The starting design was an 82-residue minibinder of four helices, set against a largely hydrophobic, helical face of a SprT-like domain-containing protein from Bacillota. All structures and binding effects described here came from computation, and none was measured.

Target sequence: MKKVNVLGTTYTVKERNEKSDSKLKECEGYCDPTIKVCVVDDMKDAEKNFSSKDDLNKFKKKVTRHELIHAFLYESGLGENSWAWNEEIVDWLAYQFPKLAQAFKEAGCFE

Starting binder: MTPDEAADAFAEFLTAMAEQAGSSGAREIGELQALTFKAYRREGLEPAEAGMSALERLGELMSAGDPEGFRRALEYYRRLIN

Helix 1 supplied much of the interface. Its Phe10 lay among the target's Leu73, Leu78, Trp83, Ala84 and Ile89, and its Phe13 met the target's Phe72, Leu73 and Leu93. Binder residues from helices 1, 2 and 3 gathered around target Trp83, while Met52 and Leu55 of binder helix 3 rested on target Trp92. At the other end, the binder reached the target's Phe104 and Phe110.

The first trial, F10L in helix 1, ranked far worse than the start. The phenylalanine had filled a hydrophobic patch around target Leu73, Trp83 and Ile89, whereas the leucine variant could not be placed reliably on the target. Leucine is also nonpolar, so the loss probably reflected its smaller size and lack of a flat ring.

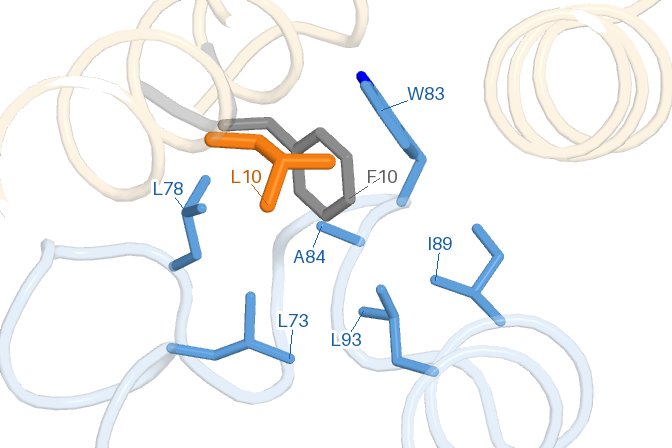
F10L laid onto the earlier design's pose near target Leu73, Trp83 and Ile89, with the old side chain gray, the new one orange and target residues blue. Each close-up shows one of several predicted models, with close polar atoms joined by dashes; the text counts only contacts that most of the models share.

With L14M, a turn further along helix 1, computed binding was essentially unchanged. Leucine and methionine each only grazed target Leu93, so the more flexible side chain found nothing new to hold. The start remained the running best.

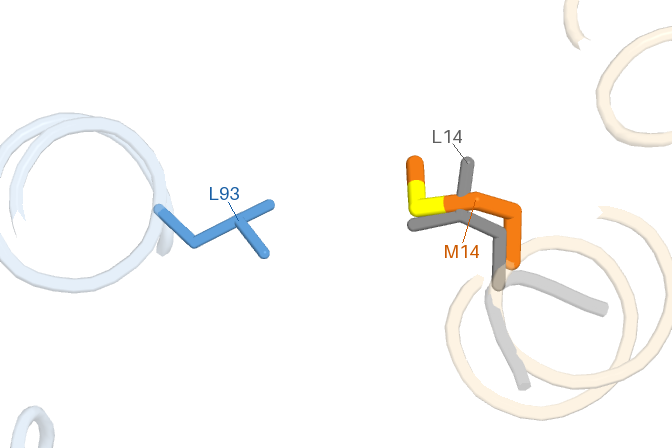
L14M beside target Leu93.

The substitution S63L in helix 3 ranked better and became the running best. Serine had made no lasting contact, but leucine lay against target Lys99 and Leu100, plausibly covering both the leucine and the hydrocarbon stretch of the lysine. Elsewhere, binder Ala21 moved from target Ala101 to Phe104, and binder Glu56 met target Trp92.

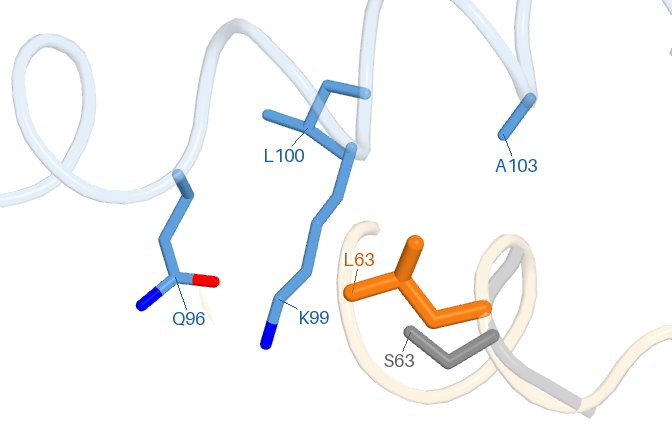
S63L with target Gln96, Lys99, Leu100 and Ala103.

On that background, A18V in helix 1 was predicted to bind much more weakly and was dropped. Alanine had touched target Phe104; valine met Phe97 instead, while binder Ala21 lost target Phe104 and binder Met62 lost target Ala103. Valine branches close to the backbone and is a poorer helix former, which may have disturbed the local fit.

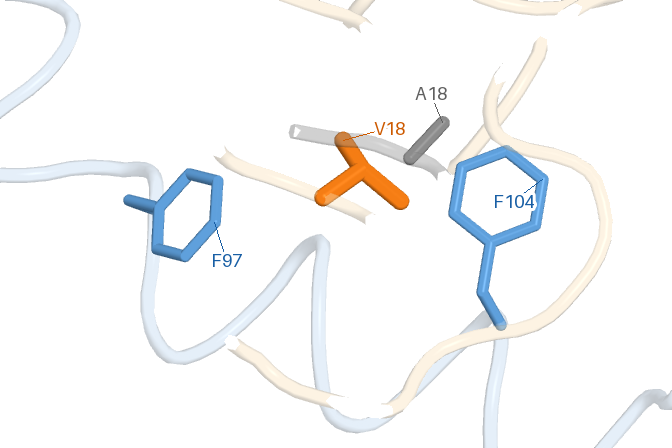
A18V with target Phe97 and Phe104.

F10Y, in helix 1, ranked about level with the running best and was not kept. Tyrosine retained the contacts with target Leu73, Leu78, Trp83 and Ala84, though not Ile89, and some helix 3 contacts shifted. Set beside the leucine result, this suggested that the aromatic ring mattered and that an added hydroxyl could be accommodated.

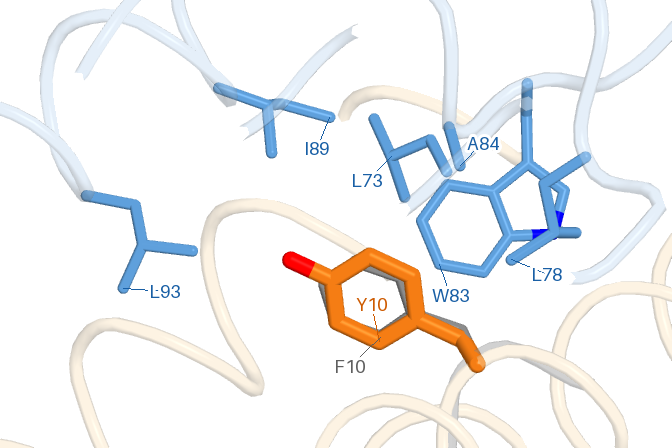
F10Y among target Leu73, Leu78, Trp83, Ala84 and Ile89.

In helix 4, P67W was computed to be roughly neutral, so proline stayed. It already touched target Cys109 and Phe110, and tryptophan extended that footprint to Ala103, Glu106 and Ala107. The contacts did not explain why the wider coverage brought no gain.

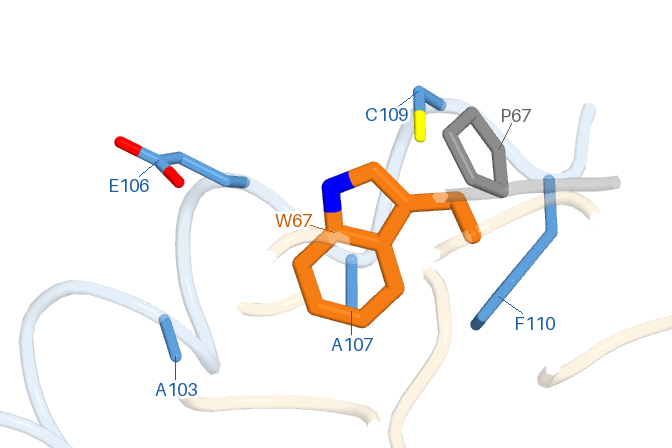
P67W near target Ala103, Glu106, Ala107, Cys109 and Phe110.

Computed binding went down sharply with F13Y in helix 1. Phenylalanine had nestled against target Phe72, Leu73 and Leu93, and with tyrosine no dependable binding arrangement emerged. A likely cause was burial of the hydroxyl among nonpolar side chains, where it would give up water without gaining a partner. The exchange tolerated at binder position 10 was thus rejected one turn away.

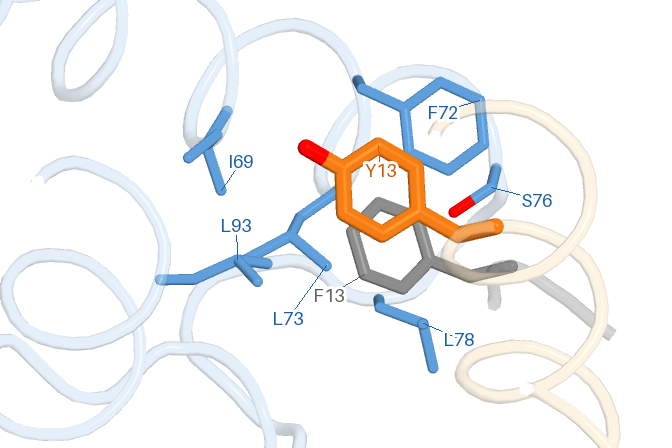
F13Y among target Ile69, Phe72, Leu73 and Leu93.

The trial of G51S in helix 3 ranked far worse. Glycine had only brushed target Trp83 and Ile89, yet the serine variant had no well-defined position on the target. The absence of a side chain may have let the surrounding residues fit closely, leaving no room for even a small polar group.

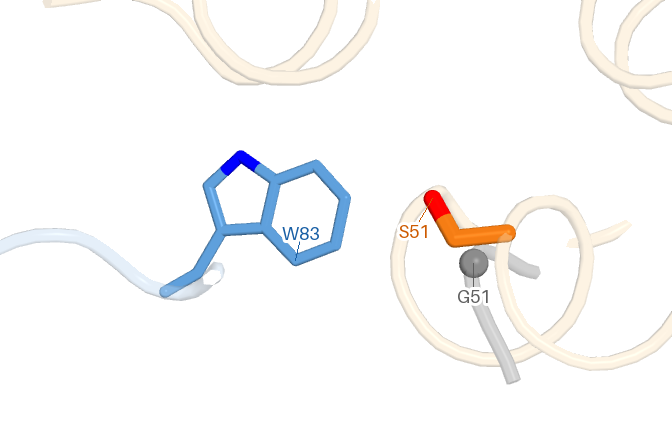
G51S beside target Trp83.

A7L, in helix 1, was computed to be strongly unfavorable. Alanine had been in marginal contact with target Trp83, and with leucine the modelled complex became uncertain. The larger side chain probably crowded the binder residues around that tryptophan. The running best still carried S63L alone.

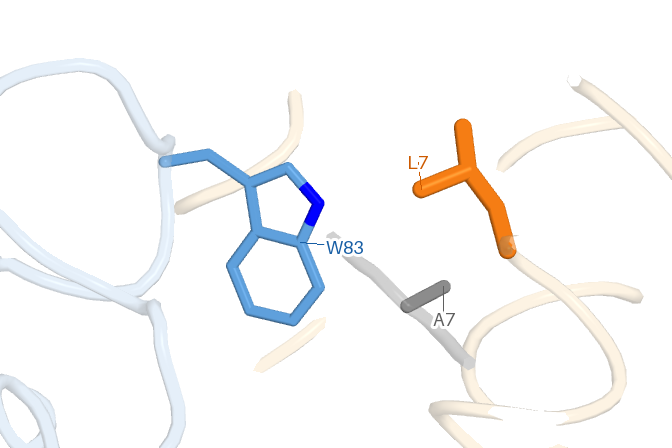
A7L laid onto the earlier design's pose, next to target Trp83.

With S23V, in the loop after helix 1, the binder was predicted to bind more tightly. Serine had touched target Phe104 and hydrogen-bonded to its backbone; valine gave up that bond and lay against both Ala101 and Phe104. Along helix 1, Phe13, Leu14 and Met17 gained target Ile69, Leu93 and Phe72, respectively, although binder Ala18 and Ala21 left target Phe104 and binder Met62 left target Ala103. Nonpolar packing apparently outweighed these losses, and S23V+S63L became the running best.

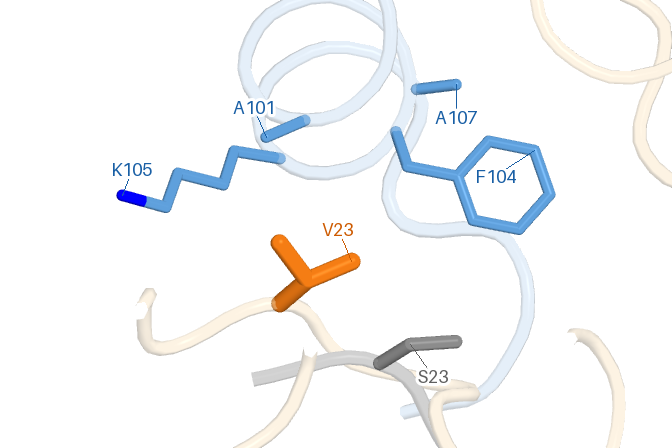
S23V with target Ala101, Phe104, Lys105 and Ala107.

Next came A18F in helix 1, and computed binding went up. In this background alanine scarcely reached target Phe97, whereas phenylalanine engaged Phe97, Leu100 and Ala101. Given the earlier valine result, shape seemed to count for more than hydrophobicity alone: phenylalanine carries its bulk further from the backbone and could span the gap to the target helix. The running best was now A18F+S23V+S63L.

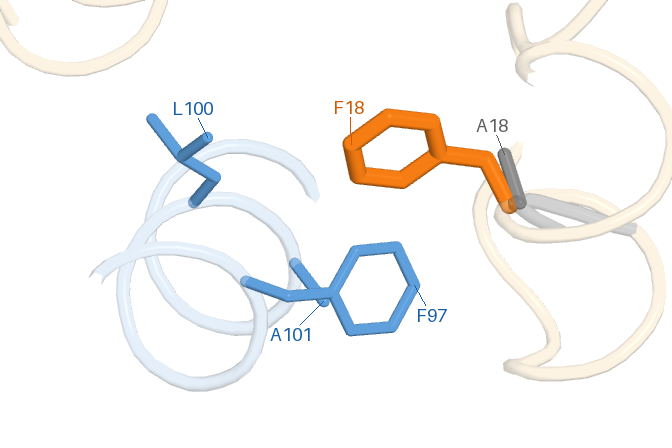
A18F with target Phe97, Leu100 and Ala101.

A6Q, early in helix 1, left the ranking about where it was and was not adopted. Alanine had simply rested on target Trp83. Glutamine also reached Leu78 and Ser82 and formed hydrogen bonds with Trp83, including to its backbone. These bonds may only have repaid the cost of taking a flexible, polar side chain out of water.

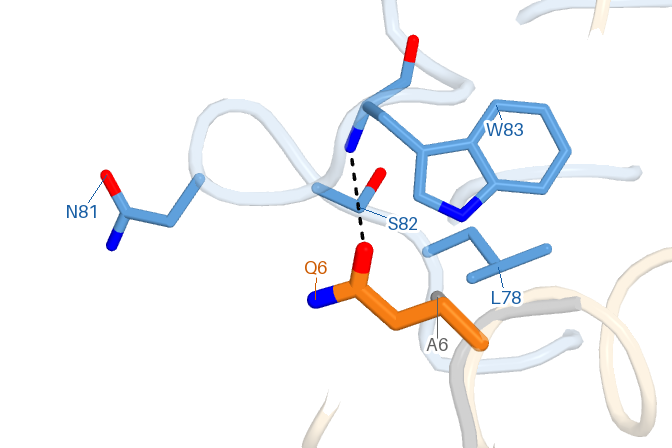
A6Q near target Leu78, Asn81, Ser82 and Trp83.

The loop substitution V23W ranked far below the running best. Valine had fitted against target Ala101, Phe104 and Lys105, while tryptophan lay on Leu100 and Ala101. Binder Phe18 lost target Leu100, binder Phe13 and Met17 lost target Ile69, and binder Glu56 came close to the like-charged target Glu88. The large ring appeared to compete with Phe18 for space and to unsettle helix 1, so valine stayed.

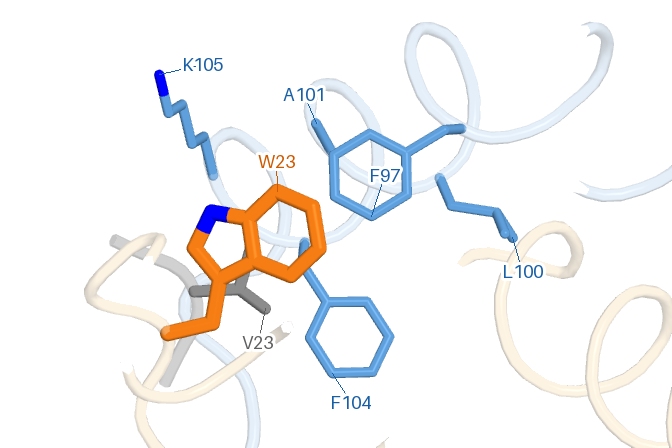
V23W with target Phe97, Leu100, Ala101, Phe104 and Lys105.

At the neighboring loop position, S24H made no appreciable difference to computed binding and was set aside. Serine had touched target Phe110 and Glu111, and histidine kept only Glu111. This suggested that contact with Phe110 from this position contributed little.

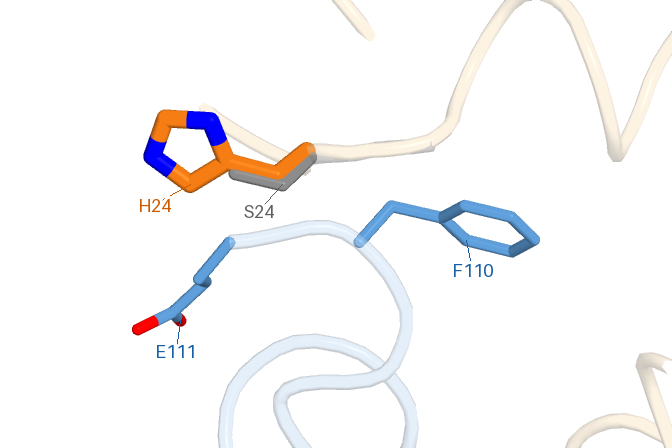
S24H beside target Phe110 and Glu111.

Predicted binding was far weaker after F18V in helix 1. The substitution removed the ring that had covered target Phe97, Leu100 and Ala101, and the variant could not be seated with any certainty. Valine had now fared badly against both alanine and phenylalanine, which pointed to a penalty for its branched shape as well as its shorter reach. Binder Phe18 was retained.

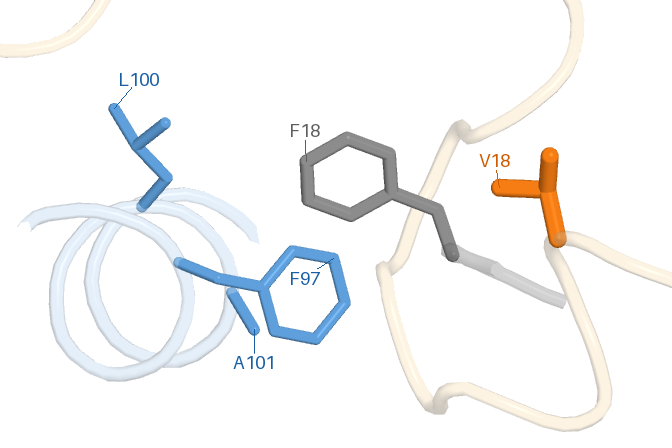
F18V laid onto the earlier design's pose, with target Phe97, Leu100 and Ala101.

R71P in helix 4 ranked about the same and was not carried forward. Arginine had hydrogen-bonded to the backbone of target Cys109, whereas proline leaned on Cys109 and Phe110. The new packing may have offset both the lost bond and the strain that proline usually brings to a helix.

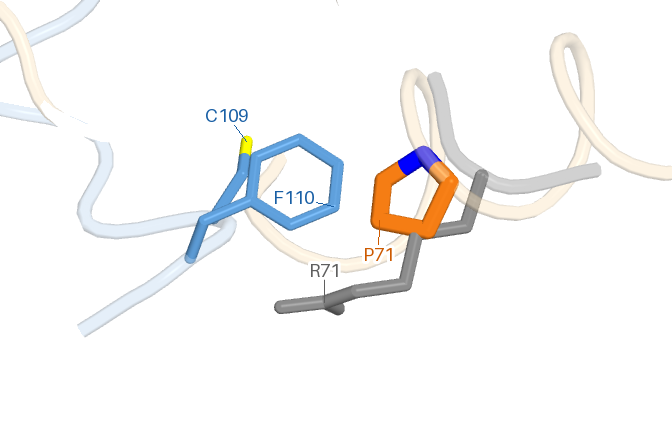
R71P beside target Cys109 and Phe110.

With S24T in the loop after helix 1, computed binding held steady, and serine stayed. Threonine kept the same contacts with target Phe110 and Glu111, and binder Pro67 gained target Ala107. Together with the histidine trial, this suggested a permissive position, facing the very end of the target chain.

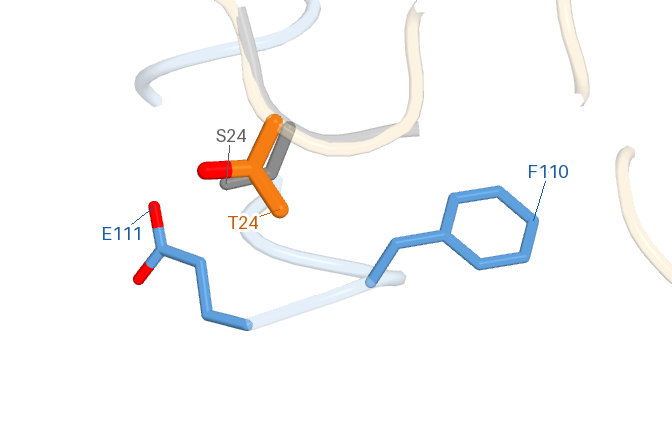
S24T beside target Phe110 and Glu111.

The best design overall was A18F+S23V+S63L. It ranked far better than the start, and its interface was predicted with confidence.

Final binder: MTPDEAADAFAEFLTAMFEQAGVSGAREIGELQALTFKAYRREGLEPAEAGMSALERLGELMLAGDPEGFRRALEYYRRLIN

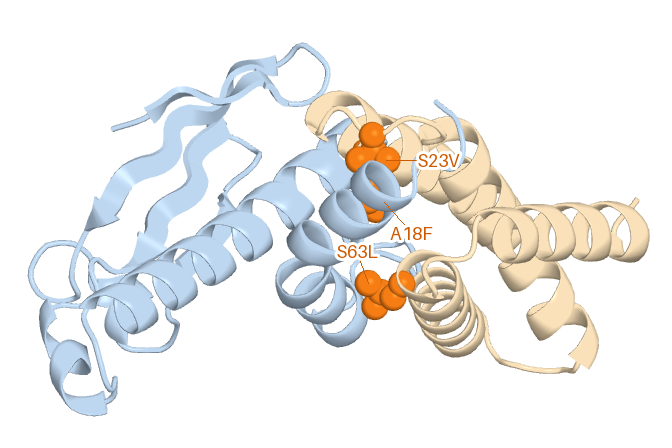
The whole final complex, with the target pale blue, the binder pale orange and the side chains introduced by A18F+S23V+S63L as orange spheres.

The predictions favored a binder that laid aromatic side chains from helix 1 along the target's hydrophobic face. Binder position 10 called for a ring against target Leu73, Leu78 and Trp83, with phenylalanine and tyrosine about equal. Position 13 favored phenylalanine over tyrosine against target Phe72, Leu73 and Leu93, and position 18 did best with phenylalanine reaching target Phe97, Leu100 and Ala101. Around this core, aliphatic side chains were preferred to serine at two binder sites: valine at 23, against target Ala101 and Phe104, and leucine at 63, against target Lys99 and Leu100.

The same predictions argued against leucine at binder position 10, a hydroxyl at 13, valine at 18 and the bulk of tryptophan at 23. They also favored keeping binder Ala7 and Gly51 small beside target Trp83, although neither made much contact. The substitutions tried at binder positions 6, 14, 24, 67 and 71 changed little, even when they added hydrogen bonds or covered more surface. Computed binding to this target rose when a nonpolar side chain matched the size and shape of the space available.